Client: I have a 65-residue minibinder and its target, an ERCC4 domain-containing protein from Pelosinus propionicus. How do they fit together?

Target: MPKLTLKGVLRLEDYVIIIDTREKTTLMQEYCDTIGIPWKKKKLNYGDYGLECNGEIMKFTVEKKYGHDELATNFLPKNIERFKREFERSAGNMAVVTIGNREDIAGRNYSHGLAPKFYLAKLKQFEKSYGTEFYFVTEHTANFIVSLLFEGNKANQ

Starting binder: MNFPYQKLGAKTDEEDRQLVRKIDNIALFFFLYHLFMTTKDSMSEEEAEALANAVIEAHRRAFFQ

Predicted starting complex, target first:
Amino acid sequence: MPKLTLKGVLRLEDYVIIIDTREKTTLMQEYCDTIGIPWKKKKLNYGDYGLECNGEIMKFTVEKKYGHDELATNFLPKNIERFKREFERSAGNMAVVTIGNREDIAGRNYSHGLAPKFYLAKLKQFEKSYGTEFYFVTEHTANFIVSLLFEGNKANQ
Amino acid sequence: MNFPYQKLGAKTDEEDRQLVRKIDNIALFFFLYHLFMTTKDSMSEEEAEALANAVIEAHRRAFFQ
Repeated sequence: MPKLTLKGVLRLEDYVIIIDTREKTTLMQEYCDTIGIPWKKKKLNYGDYGLECNGEIMKFTVEKKYGHDELATNFLPKNIERFKREFERSAGNMAVVTIGNREDIAGRNYSHGLAPKFYLAKLKQFEKSYGTEFYFVTEHTANFIVSLLFEGNKANQ
Repeated sequence: MNFPYQKLGAKTDEEDRQLVRKIDNIALFFFLYHLFMTTKDSMSEEEAEALANAVIEAHRRAFFQ
């Protein structure tokens, strides 16, 4: 395991967690208050959570989905072009974090009508087309998102 | 077994386990760094950083080796 350093994790006092103004939940604020990372609300061009360094919003962001049903809805014909435009704006600088289990896709442990094979194929297509990483999280979602934000923005220093 | 953090493209349980370990180490670093910066009046930023990393390395050796 590589040694974790501030140069590899970025200096905390220079950073603020950005929460998009449309995000209504307080879980991220509560987590940041608990661990002592500053946060503020700002409008993001893509994603729900971002990182600001010395007043400048960094390019890697995280999009949060509340479950497979919400994520799958974006692949319907009426929604997919709007969804693609978000990934195009991100230029490969956005990960998607979905609350749920990866195995729920194949097991059809979701209510949405999108068939498992088609849903999985769309996720893989977005991975390939946009370089997007899809994560599935069942615990400690805010912790996971904050960690991703720092990891994804390391390359932007 | 279902790990709490999973990546779509993971092909083995070890890939998921490594993701969990990575996230846990990052979270521990943030907690320790914040703790040291808020509870040690004379500790410099460099000292807090060094101490947090030393604790993380000791924890890694004890629990993830």

Consultant: All structures and outcomes here are computed predictions, not measurements. Binder residues 4 to 8 run alongside the target's strand, with backbone hydrogen bonds to F134, F136 and T138. The binder's first helix lies across target F144, S147 and F150, while its second reaches the target's N-terminal stretch.

Client: Are the binder swaps Y5→S and E45→R favourable?

Consultant: No, they are predicted to be unfavourable. Y5 rests against target V137 and F144, and E45 forms a salt bridge with target R11. The variant has no reliable pose, but serine presumably covers too little, and arginine would face another positive charge.

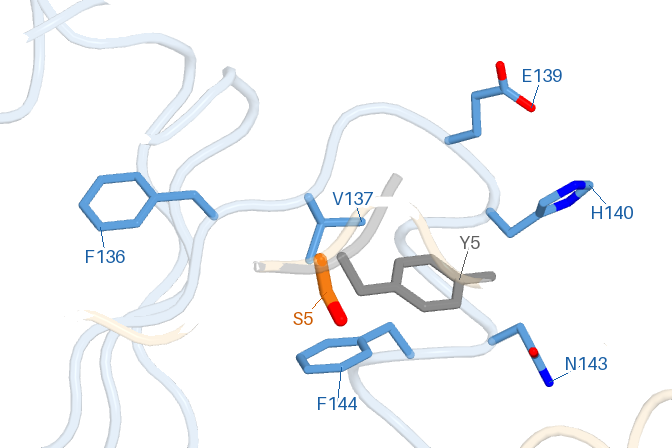
Y5→S near target V137 and F144, with the old side chain gray, the new one orange and target residues blue. Dashes in these pictures mark polar contacts in a single prediction; the text follows the consensus of the predictions, so the two can differ.

Client: Does Q6→F weaken the interaction?

Consultant: Yes, it is predicted to, and the placement becomes uncertain. Q6 hydrogen-bonds to target E103 and the backbone of R102, which a phenylalanine side chain cannot do.

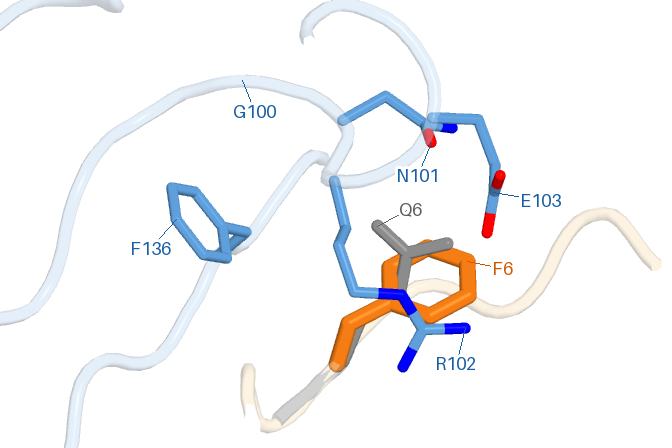
Q6→F beside target R102, E103 and F136.

Client: Does L8→I with G9→R improve binding?

Consultant: No, predicted binding is far worse, with no dependable pose. L8 nestles among target L123, E127, F134 and F136, while G9 only brushes E127. Isoleucine's branching may fit poorly, or arginine may crowd the loop.

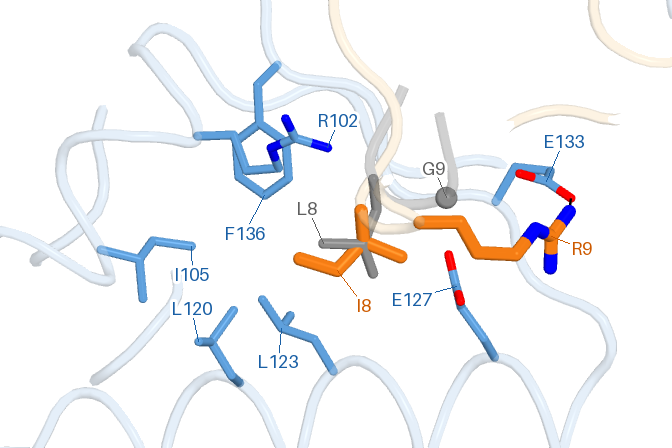
L8→I and G9→R near target L123, E127 and F136.

Client: Is K7→R with Y33→E a favourable change?

Consultant: Yes, it is favourable in the prediction and becomes the incumbent, the best design so far. R7 keeps lysine's salt bridge to target E133 and its contact with Y135. E33 still touches target L12, though near the like-charged E13. These contacts don't clearly explain the gain.

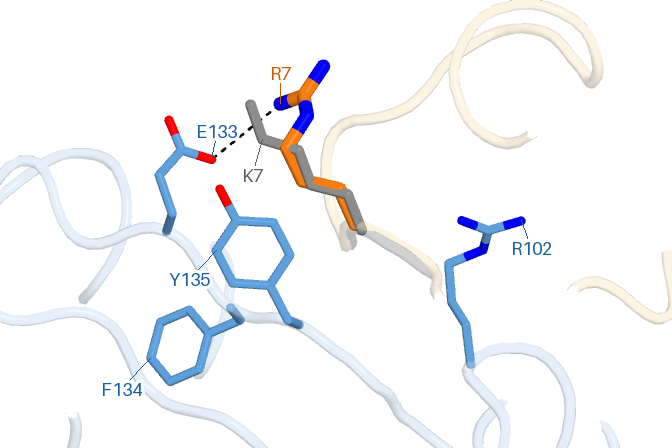
K7→R beside target R102, E133 and Y135.

Client: Do L19→T and F30→Y weaken that incumbent's hold?

Consultant: Yes, the modelled interaction weakens and the pose shifts. L19 lies against target Y135 and F144, whereas the smaller threonine only grazes Y135. Y30 trades target V146 for I37 and brings a hydroxyl to a greasy patch. Either could be costly.

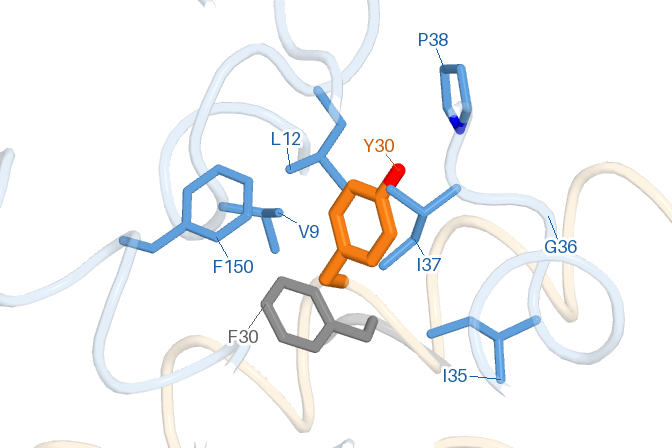
F30→Y among target L12, I35, I37 and F150.

Client: Does it bind better with A10→G and I26→L?

Consultant: No, it is expected to bind worse. Position 10 still skims target R102, and position 26 still meets S147 and E151, so the contacts leave this unexplained.

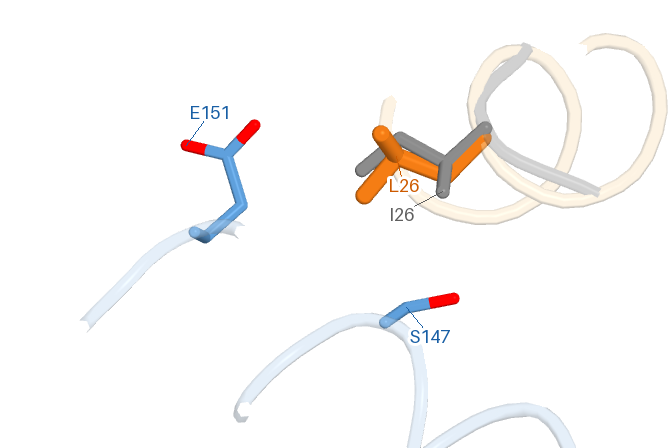
I26→L beside target S147 and E151.

Client: Would Q6→L with F30→Y be favourable?

Consultant: No, the prediction is strongly unfavourable and offers no trustworthy pose. Leucine cannot make glutamine's side-chain hydrogen bonds at target R102 and E103. Tyrosine again adds polarity near target L12 and F150, so both swaps are suspect.

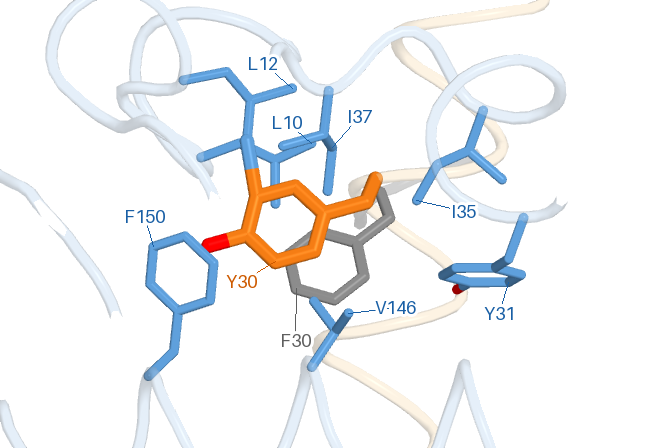
F30→Y near target L12, I35, V146 and F150.

Client: Does Q6→D with F36→V weaken the interaction?

Consultant: Yes, sharply in the model, leaving the binder without a settled position. Aspartate is shorter than glutamine and would put negative charge near target E103. F36 has no consistent target contact at this stage, though it could support the binder's fold.

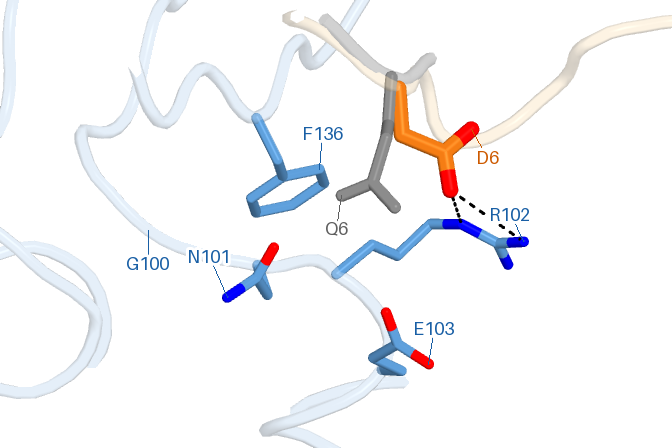
Q6→D beside target R102, E103 and F136.

Client: Do F30→M and F31→R improve binding?

Consultant: Yes, predicted binding goes up, making this the incumbent. M30 keeps phenylalanine's contacts with target L12, V146 and F150, and R31 just reaches I35, where F31 had no steady contact. Flexible methionine may suit this nonpolar patch, but the step cannot separate the two swaps.

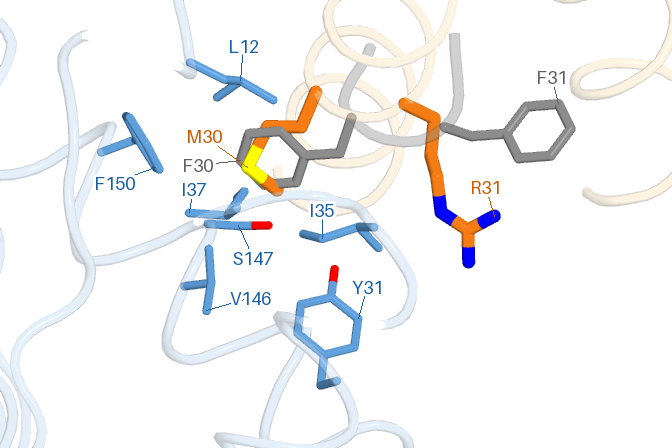
F30→M and F31→R near target L12, I35, V146 and F150.

Client: Is R7→E with F29→Y favourable?

Consultant: No, it is computed to be much worse, with no clear pose. Glutamate would turn the salt bridge with target E133 into repulsion. F29 touches target L4, and the effect of its added hydroxyl is unknown.

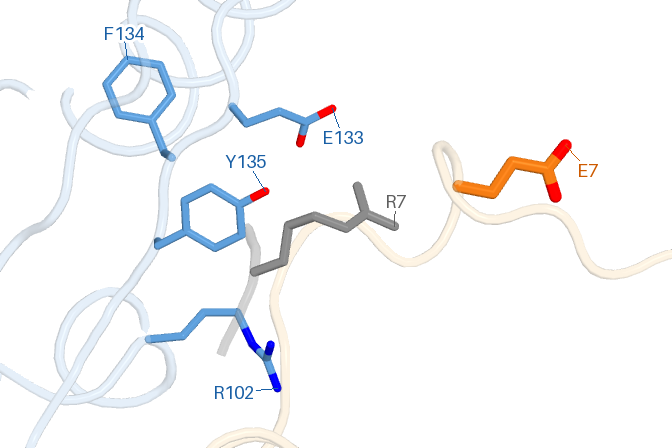
R7→E, with the variant laid onto the earlier design's pose, near target E133 and Y135.

Client: Do Y5→F and L19→I weaken the interaction?

Consultant: Yes, the predicted loss is large, and no convincing pose emerges. Both original residues touch target F144, with Y5 also on V137 and L19 on Y135. The swaps look mild, so the hydroxyl or leucine's exact shape may matter.

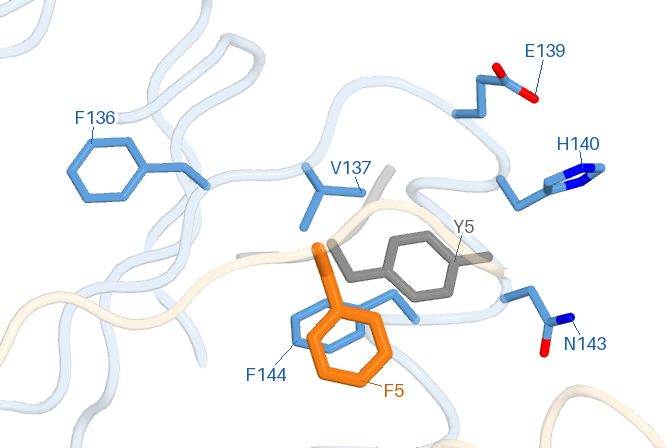
Y5→F near target V137, E139 and F144.

Client: Does R7→E with G9→S make it bind better?

Consultant: No, modelled binding is far worse and the placement unresolved. G9 has only a glancing contact with target E127. Both variants carrying E7 fare badly, which suggests repulsion from target E133, although neither isolates it.

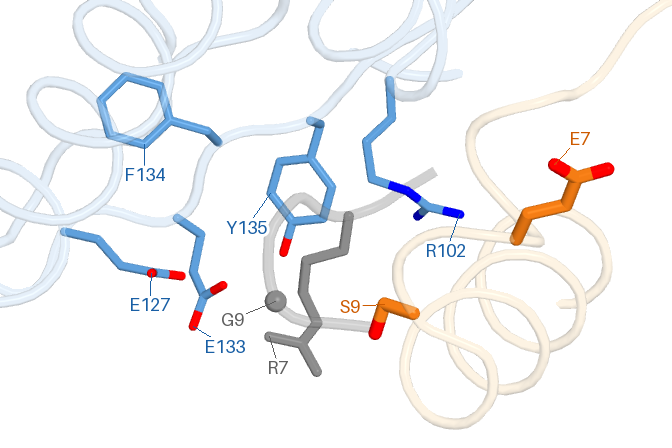
R7→E and G9→S, with the variant laid onto the earlier design's pose, near target E127 and E133.

Client: Are L19→W and A27→S favourable?

Consultant: No, they are very unfavourable in the prediction, which finds no firm pose. Tryptophan may be too bulky for leucine's place against target Y135 and F144. A27 only lightly meets target N143 and S147, so serine's role is unclear.

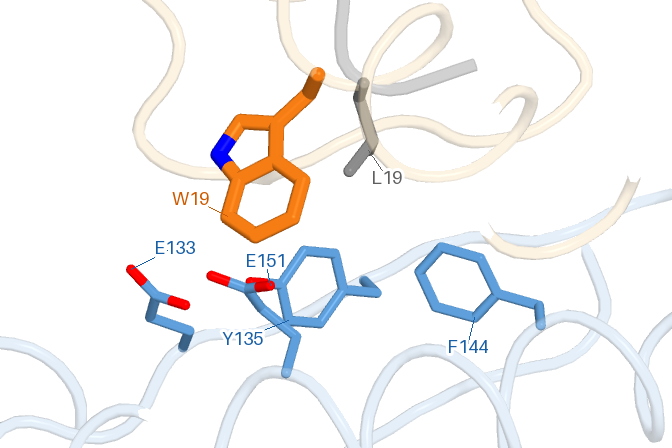
L19→W beside target Y135 and F144.

Client: Does I56→K weaken the interaction?

Consultant: No, the predicted interaction tightens greatly, and this becomes the incumbent. In the binder's second helix, I56 touches target L4, whereas K56 lies against L6 and V9. Binder F29 also switches from target L4 to V9, and binder L8 gains target K124. Lysine forms no salt bridge, so the benefit may come from its long carbon chain and a rearranged fit with the target's N-terminal stretch.

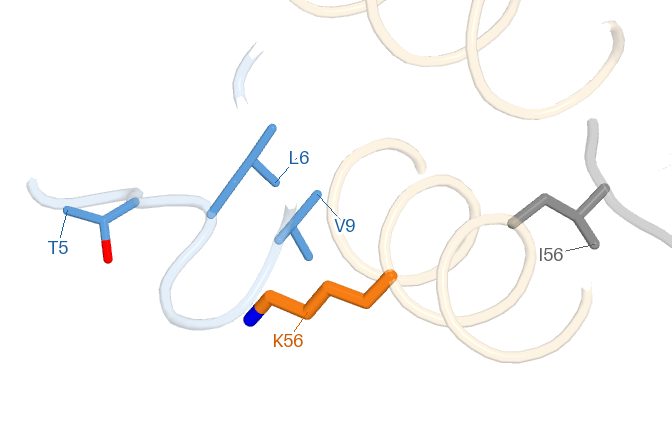
I56→K, with the old binder laid onto the new pose, near target T5, L6 and V9.

Client: Does F63→D improve binding?

Consultant: No, predicted binding stays about the same, so the incumbent stands. F63 rests on target L10 and F150, while D63 makes a backbone hydrogen bond with target K154. Binder F64 takes over both nonpolar contacts, which probably compensates.

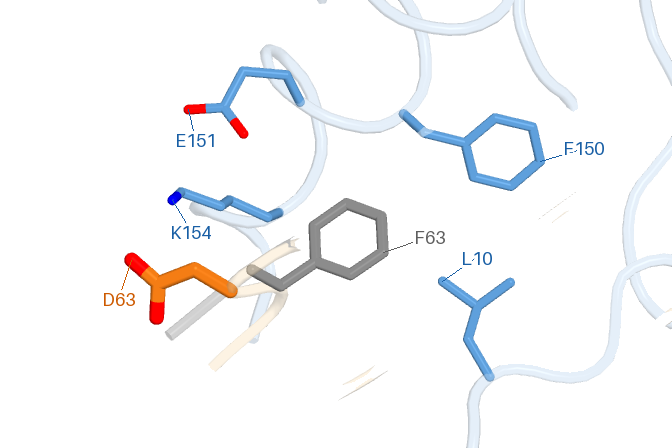
F63→D near target L10, F150 and K154.

Client: Is I23→L with F63→V favourable?

Consultant: No, it is expected to be far worse. L23 retains isoleucine's contacts with target F144 and S147 and adds L148. V63 gives up target L10 and F150 and scarcely reaches K154. This time binder F64 doesn't step in, which may explain the drop, though L23 could contribute.

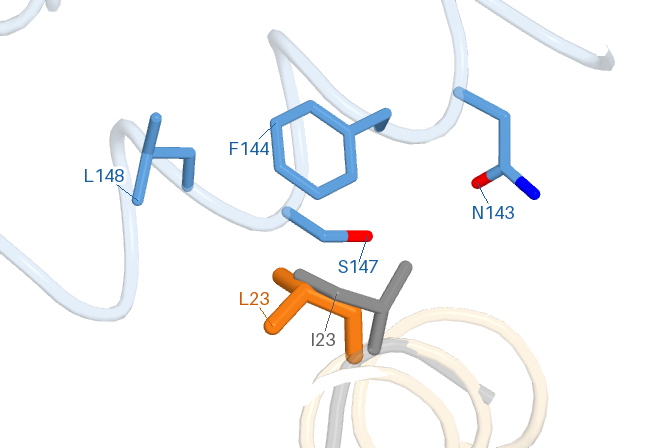
I23→L beside target F144, S147 and L148.

Client: Do G9→A and V55→T weaken the interaction?

Consultant: No, the modelled interaction is essentially unaffected, and the incumbent stays. A9 grazes target K124 and E127 as glycine does, and now E133 too. Threonine, shaped much like valine, keeps the contact with target L6.

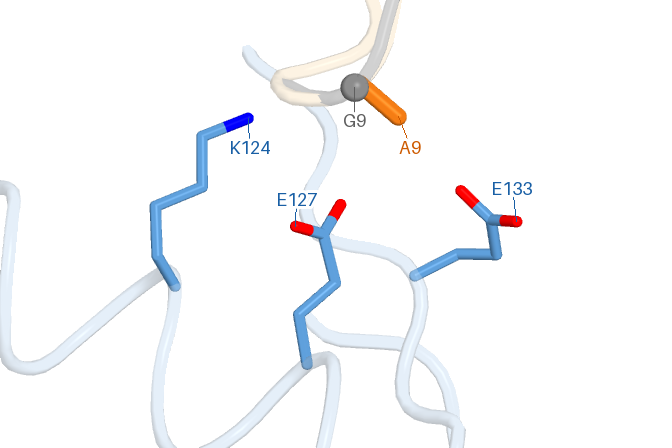
G9→A near target K124, E127 and E133.

Client: Which design comes out best overall?

Consultant: The one carrying K7→R, F30→M, F31→R, Y33→E and I56→K. It is predicted to bind far better than the start, with a confidently modelled interface.

Its sequence: MNFPYQRLGAKTDEEDRQLVRKIDNIALFMRLEHLFMTTKDSMSEEEAEALANAVKEAHRRAFFQ

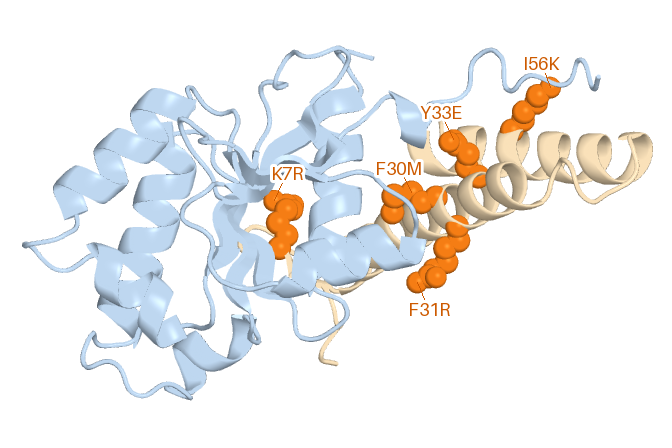
The whole final complex, with the target pale blue, the binder pale orange and side chains that differ from the start as orange spheres.

Client: So what does this target want from a binder?

Consultant: The predictions favour keeping the strand pairing, with binder Y5 against target V137 and F144, Q6 hydrogen-bonding to R102 and E103, a positive residue at 7 facing E133, and L8 beside L123 and F136.

Along the binder's first helix, they favour L19 and I23 over target F144, and a nonpolar residue such as methionine at 30 against L12, V146 and F150. On the second, they favour lysine at 56 against target L6 and V9, and a phenylalanine covering L10 and F150.

They disfavour replacing binder Q6 with a nonpolar or acidic residue, glutamate at 7, tyrosine at 30, and even mild changes around target F144. Most of those warnings come from paired swaps, so the blame on any one residue is tentative.